# Mutating a Nanobody Against UPF0235 Protein FJM51_12160

The target was UPF0235 protein FJM51_12160 from Paracoccaceae.

Target sequence: MARQPPAPTAPRPWKEVPGGVELAVRLTPRGGRAAIDGLAEAGGQPVLRVRVSAPPVEGAANAALIACLSDLLGLPRSAITLLAGERARVKRLRLLAPGIAERLEAIAAGL

Starting nanobody, numbered sequentially rather than by an antibody scheme: EVQLVESGGGVVQPGGSLRLSCVASRIIVSRRSMAWYRQTPGNQRDWLATIAKNGRTFYADSVKGRFTVSRDNAKNTVYLQMNSLRPEDTALYYCRDLILGYWGQGTLVTVSS

Co-folded model of the target and the binder:
Amino acid sequence: MARQPPAPTAPRPWKEVPGGVELAVRLTPRGGRAAIDGLAEAGGQPVLRVRVSAPPVEGAANAALIACLSDLLGLPRSAITLLAGERARVKRLRLLAPGIAERLEAIAAGL
Amino acid sequence: EVQLVESGGGVVQPGGSLRLSCVASRIIVSRRSMAWYRQTPGNQRDWLATIAKNGRTFYADSVKGRFTVSRDNAKNTVYLQMNSLRPEDTALYYCRDLILGYWGQGTLVTVSS
């Protein structure tokens, strides 16, 4: 599918890596329905804002985030690895799947 | 409360076509990214197609060229036109508001001889 010359692209909270992407997320626990809240910056770096219903207990919120991304992107949970930020609100995850950058772009285009 | 109602599923022969509809309430589909997913028993829901609020469309490789997502803003409805259907397309089909994460209840598509 041919593309027009691109307008300047906003910085993305992911970067491509072999086999997938690394994604930066700012997680909000106790947020009701799991959802994407938008794009933001943390320390000058782009992040995807995600909220989950799980309480702010470390293991529960992280598990809920992985489940949310698994469901949103159509990935098995085993394809999603928490790389950093286990106890922090800003987390970095690796997502390994064919075409994952395109799926994330589809989400970002609606933000 | 946001509601998404899918319809248009049914039984069709291989090579056939169906058009699914997703009627939304309490959100405006033209101001949201709306997406279609499908699910077979024992598997996760697979993303199929998205129509972004700016009108751009995106497709999974497995359906590119066969499925088309569109919307009718006056009817607050998102469509999935499915052509050249295969038995592997048999699934429960869902529409979704990608920002707030709302799902519909699904509409069943069965492709069989």

All structures and effects on binding were computed predictions, not measurements.

## The CDR2 and CDR3 loops

The first candidate changed the binder's arginine 56 to glutamine in CDR2, where the arginine had no consistent contact with the target. According to the prediction, this variant bound worse than the starting design, which remained the baseline. It could not be placed reliably on the target, so no contacts explained the loss.

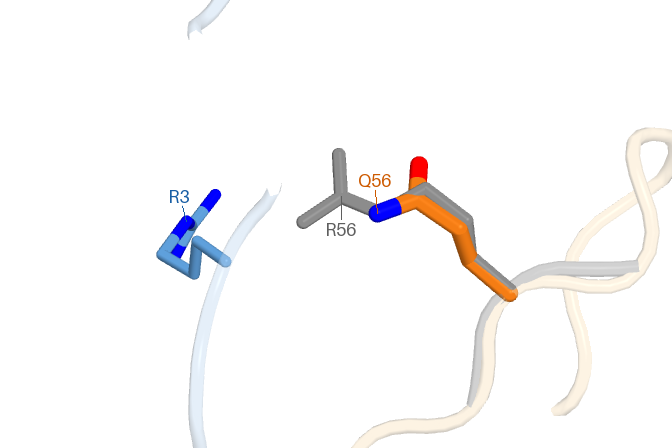
Arginine 56 to glutamine, overlaid on the baseline's pose near target Arg3, with the old side chain gray, the new one orange and target residues blue. Only one of the repeated predictions is pictured each time, with dashes for its possible hydrogen bonds; the text follows the consensus of the predictions, so the two can differ.

The next mutation was arginine 96 to serine in CDR3. The arginine formed a salt bridge with target Asp71 and lay against target Leu72. The predicted interaction was essentially unaffected, and the mutation was not kept. The variant's pose was uncertain, leaving it unclear how the loss of so large a side chain was tolerated.

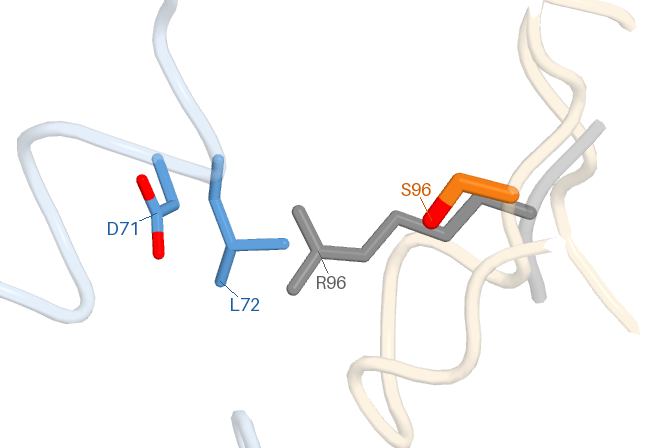
Arginine 96 to serine, with target Asp71 and Leu72.

Also in CDR3, glycine 101 to serine replaced a residue whose backbone hydrogen-bonded to target Arg33. This candidate was predicted to perform better against the target and became the baseline. Ser101 rested against target Ala34 and made two hydrogen bonds to its backbone, one from the main chain and one from the side chain. A small hydroxyl group probably suited this target loop because it could reach an exposed peptide group without crowding it.

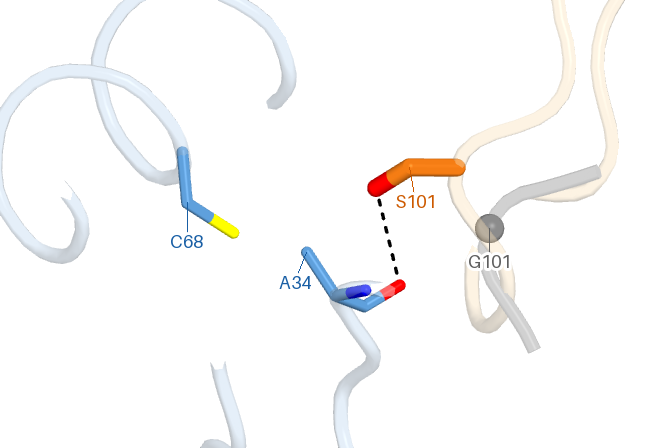
Glycine 101 to serine, with target Ala34 and Cys68.

In CDR2, threonine 57 to glutamine altered a residue with a backbone hydrogen bond to target Gln4. Relative to the baseline, the mutation seemed to leave predicted complex formation unaffected, and threonine stayed. Gln57 found no lasting partner, while binder Leu98 gained contact with target Ala106 and binder Ala52 lost contact with target Ala109. These shifts may have offset one another.

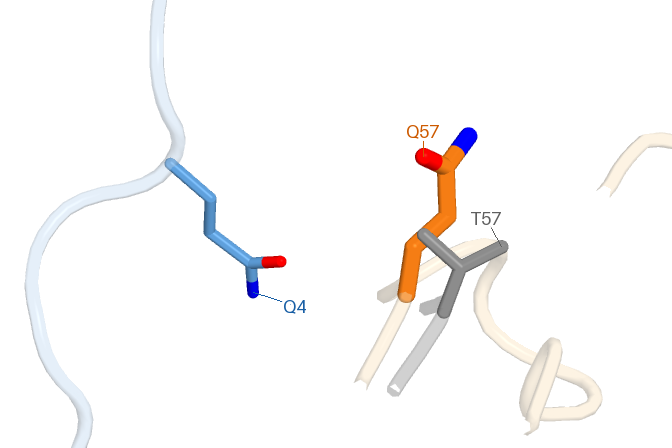
Threonine 57 to glutamine, with target Gln4.

Its neighbor was then mutated, phenylalanine 58 to serine. The ring had covered Ala106 and Ala109 on a target helix. The prediction had this variant binding worse than the baseline, and it was set aside. No dependable pose emerged, but a short polar side chain would plausibly leave the alanines' methyl groups uncovered.

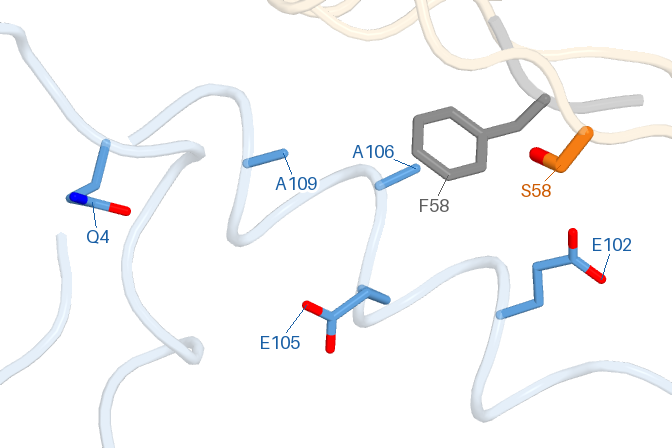
Phenylalanine 58 to serine, with target Gln4, Glu102, Glu105, Ala106 and Ala109.

Serine 101 to tyrosine replaced the CDR3 residue that touched target Ala34 and hydrogen-bonded to its backbone. The modelled interaction suffered greatly, so serine was retained. The complex was too uncertain to show new contacts. Tyrosine carries its hydroxyl at the far end of a rigid ring and probably could not reproduce serine's close fit.

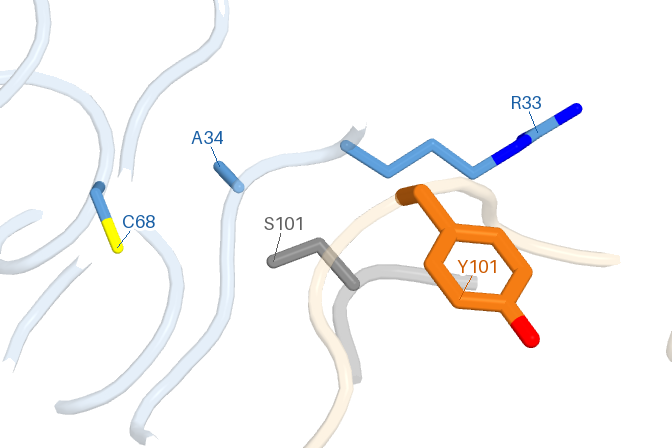
Serine 101 to tyrosine, with target Arg33, Ala34 and Cys68.

Arginine 96 to histidine came next. In this baseline, the binder's arginine lay against target Leu72 without the earlier salt bridge. The candidate was computed to perform worse than the baseline and was dropped. It had no reliable pose, and shorter reach alone was an unconvincing explanation, since serine had been tolerated in the starting design.

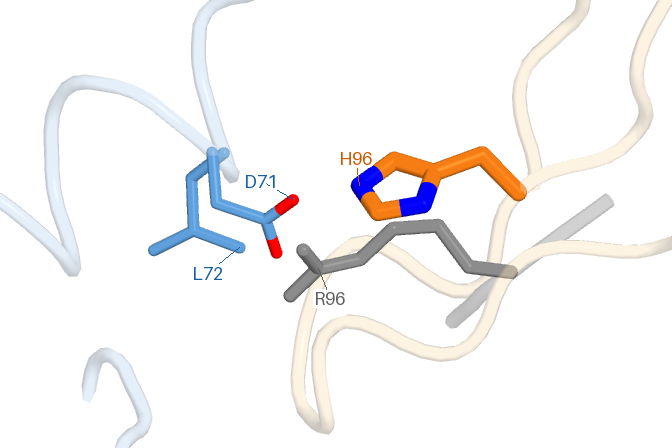
Arginine 96 to histidine, with target Asp71 and Leu72.

## The target's helices and adjoining loops

Alanine 52 to isoleucine changed a CDR2 residue that touched target Ala109. Relative to the baseline, the mutation seemed to favor complex formation in the model, and it was carried forward with Ser101. Ile52 kept the contact with Ala109 and also reached target Gly110. Alanine and glycine leave the end of this helix with little relief, so a larger nonpolar side chain probably filled space that a methyl group could not.

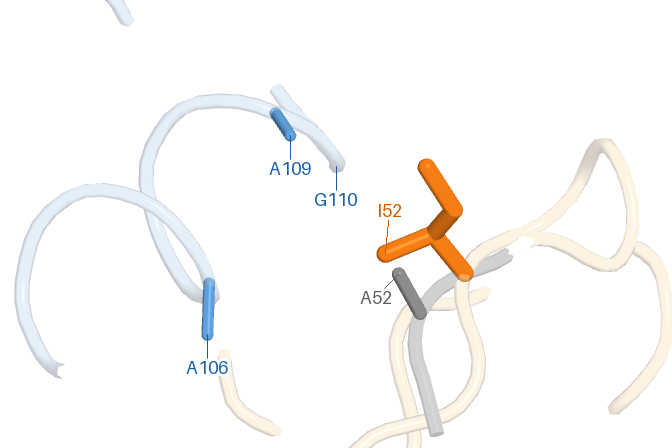
Alanine 52 to isoleucine, with target Ala106, Ala109 and Gly110.

Phenylalanine 58 to leucine exchanged the binder's ring over target Ala106 and Ala109 for a branched aliphatic group. According to the prediction, the variant bound far worse than the baseline, and it was discarded. Leu58 reached only Ala106. Although binder Ser101 gained packing against target Ala34, binder Ile52 lost target Gly110, and binder Lys64 lost its salt bridge to target Glu102. Hydrophobicity alone appeared insufficient without the breadth of the ring.

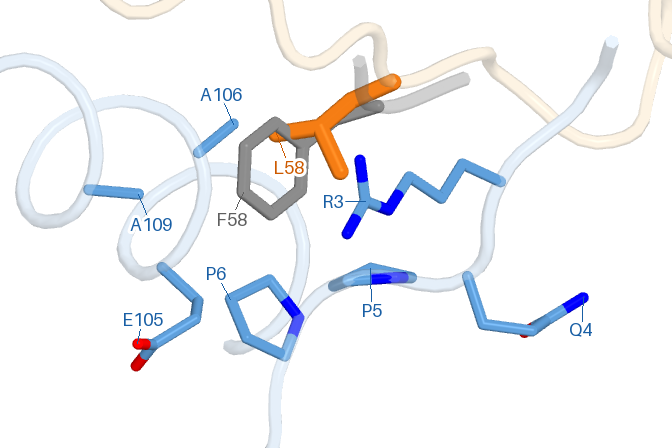
Phenylalanine 58 to leucine, with target residues including Glu105, Ala106 and Ala109.

In CDR1, serine 33 to valine replaced a residue that only grazed target Gly110. The predicted interaction suffered, and serine stayed. Val33 did settle against Gly110, so the added contact did not explain the result. One possibility was that the exposed backbone at the helix end suited a small polar neighbor better.

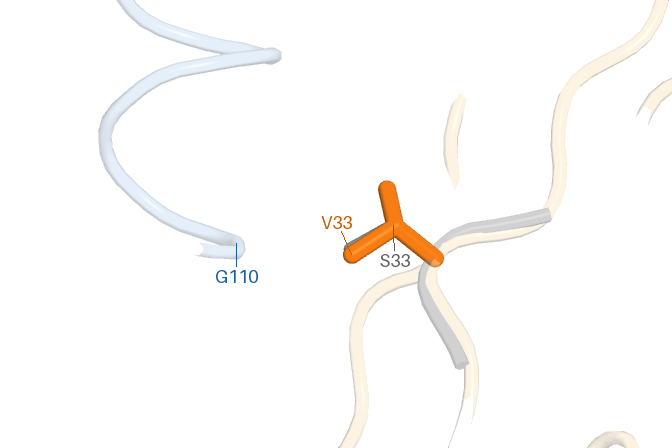
Serine 33 to valine, with target Gly110.

Arginine 96 to lysine altered the binder side chain resting on target Leu72 while conserving its charge. Against the target, this candidate was predicted to perform far worse than the baseline and was not kept. Lys96 scarcely reached target Asp71 and Leu72.

Contacts also shifted elsewhere. Binder Ser33 and Ile52 gained contacts with target Ala106, binder Lys53 replaced Ile52 against target Gly110, and binder Phe58 lost target Ala109. This suggested a less favorable seating of the nanobody, and that positive charge alone did not make lysine equivalent to arginine.

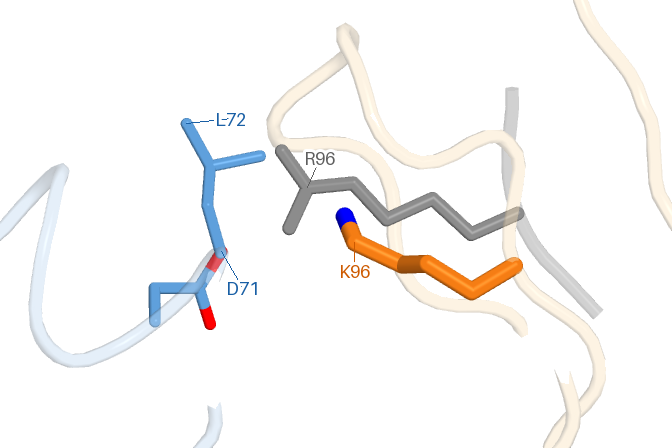
Arginine 96 to lysine, with target Asp71 and Leu72.

Phenylalanine 58 to glycine removed the binder side chain lying across target Ala106 and Ala109. The mutation seemed to strongly disfavor predicted complex formation, and the baseline stood. No trustworthy pose was obtained. Loss of the ring's packing was the likely cause, as with serine and leucine, perhaps compounded by a more flexible backbone.

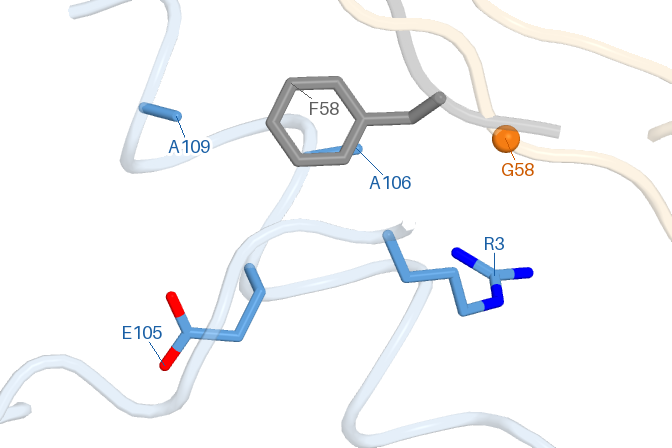
Phenylalanine 58 to glycine, with target Arg3, Glu105, Ala106 and Ala109.

Lysine 53 to tyrosine changed a CDR2 residue in marginal contact with target Gly110. The variant was predicted to bind far worse than the baseline, so lysine remained. Its placement was uncertain, and the faint original contact did not account for so large an effect. A flexible, positive side chain may have suited the nearby C-terminus of the target better than a rigid ring.

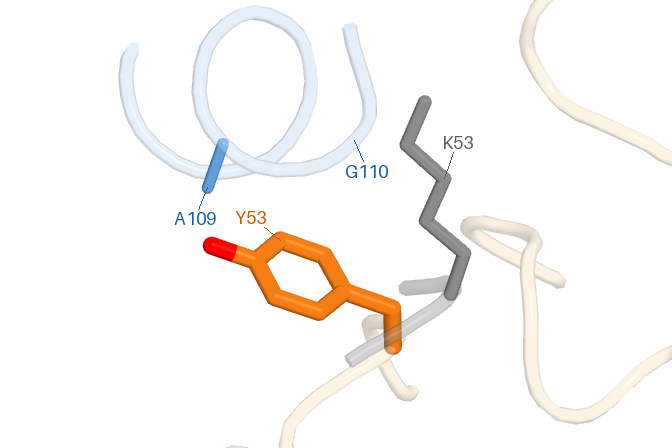
Lysine 53 to tyrosine, with target Ala109 and Gly110.

In CDR3, tyrosine 102 to phenylalanine took the hydroxyl from a residue that both lay against target Arg33 and hydrogen-bonded to it. The computed interaction was about the same, and tyrosine was kept. Phe102 preserved the packing without the hydrogen bond, suggesting that the ring supplied most of whatever this position contributed.

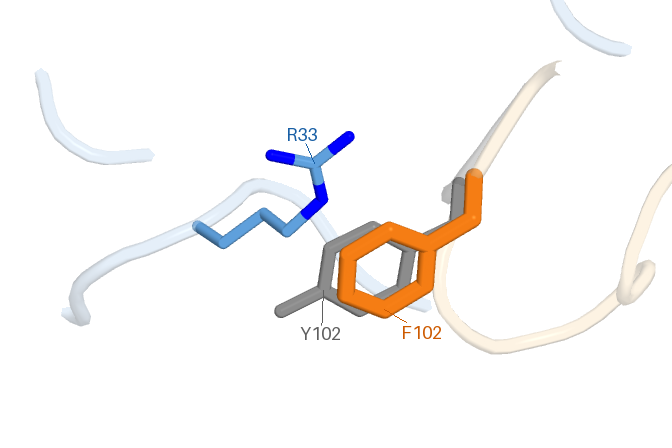
Tyrosine 102 to phenylalanine, with target Arg33.

Threonine 50 to alanine shortened a CDR2 residue that just brushed target Ala106. Against the target, this candidate performed far better in the prediction and became the baseline, retaining Ile52 and Ser101.

Ala50 itself still only brushed Ala106, but its neighbors changed. Binder Ile52 now reached Ala106, binder Lys53 hydrogen-bonded to the backbone of target Gly110, and binder Arg56 formed a salt bridge with target Glu105. Binder Phe58 gave up target Ala109. Removing the branched threonine probably let CDR2 settle more snugly along the helix, so that the benefit arose through other residues.

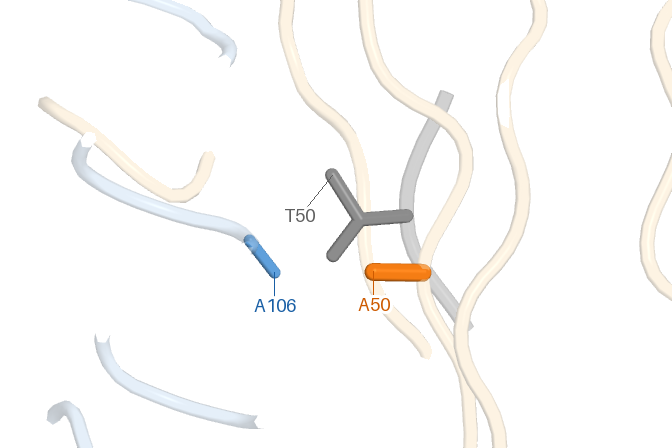
Threonine 50 to alanine, with target Ala106.

Phenylalanine 58 to tyrosine added a hydroxyl to the binder ring, which now lay on target Glu102, Glu105 and Ala106. Relative to the baseline, the mutation seemed to disfavor modelled complex formation, and it was not adopted. Tyr58 kept Glu105 and Ala106 but lost Glu102. The binder also lost its Arg56 salt bridge and the packing of Ile52 on target Gly110 and Gln44 on target Leu75. Accommodating the hydroxyl may have nudged the binder out of position.

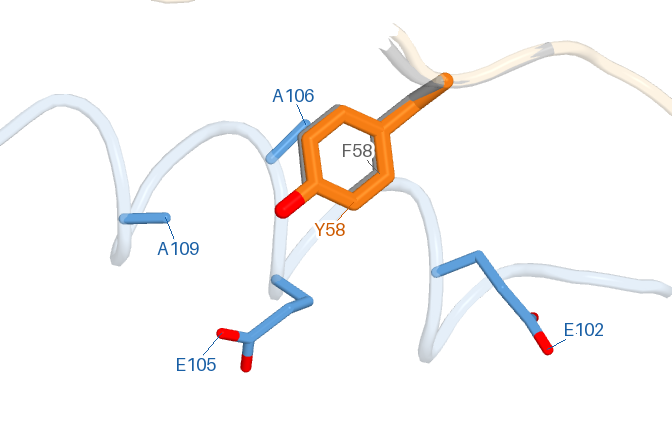
Phenylalanine 58 to tyrosine, with target Glu102, Glu105, Ala106 and Ala109.

Serine 101 to tyrosine was then tried in this baseline, where the binder's serine touched target Ala34 and hydrogen-bonded to both it and target Arg33. According to the prediction, the variant bound far worse, and serine stayed.

Tyr101 kept the backbone bond to Arg33 and the packing on Ala34, but lost the hydrogen bond to Ala34. It also touched and hydrogen-bonded to target Asp71, which gained a salt bridge with binder Arg45. Meanwhile, binder Lys53 and Tyr102 lost their hydrogen bonds to the target. The new contacts apparently could not repay the disruption caused by the bulky ring.

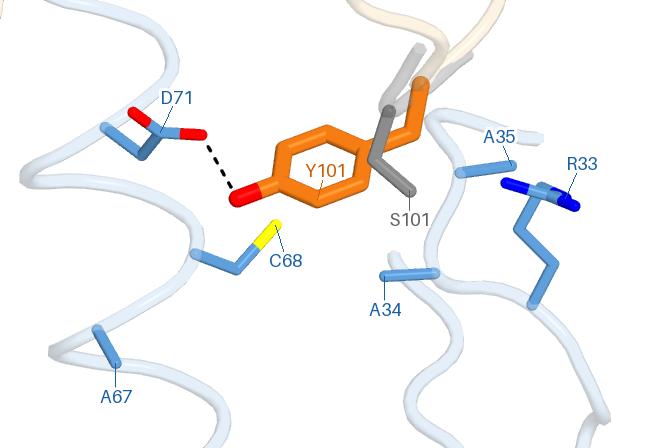
Serine 101 to tyrosine, with target residues including Arg33, Ala34 and Asp71.

## The whole interface

The best design combined glycine 101 to serine, alanine 52 to isoleucine and threonine 50 to alanine. It was predicted to bind far better than the starting nanobody, with a confidently modelled interface.

Final sequence: EVQLVESGGGVVQPGGSLRLSCVASRIIVSRRSMAWYRQTPGNQRDWLAAIIKNGRTFYADSVKGRFTVSRDNAKNTVYLQMNSLRPEDTALYYCRDLILSYWGQGTLVTVSS

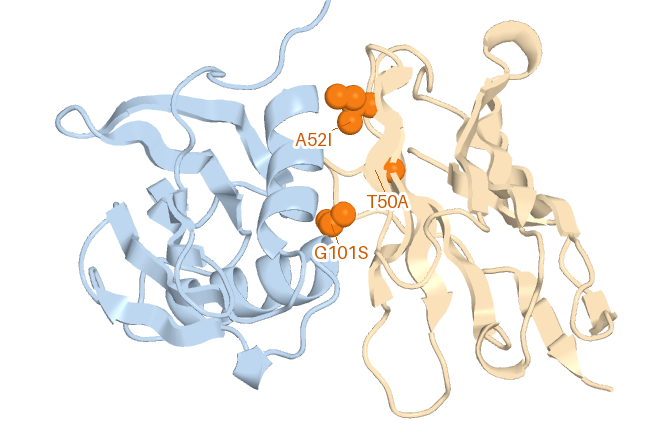
The final complex, with the target pale blue, the binder pale orange and the side chains that differ from the start as orange spheres.

The predictions favored a close CDR2 fit along the target helix from Glu102 to Gly110. That meant a small residue at binder position 50, a larger aliphatic one at 52 and phenylalanine at 58, which outperformed serine, leucine, glycine and tyrosine. Positive side chains were preferred around this patch, with Lys53 meeting the backbone of target Gly110 and Arg56 pairing with target Glu105.

Along the target loop at Arg33 and Ala34, the predictions favored a small hydrogen-bonding serine at binder position 101 and accepted either tyrosine or phenylalanine at 102. No replacement improved on binder Arg96 against target Leu72. Binder Leu98 and Ile99 added nonpolar contacts, and framework residues Tyr37, Gln44, Trp47 and Trp103 also touched the target, but their preferences were untested.

The predictions argued against tyrosine at binder positions 53 and 101, valine at 33, glutamine at 56, and histidine or lysine at 96. Overall, they favored side chains sized to let their neighbors fit, since a new contact could be outweighed by disturbance elsewhere.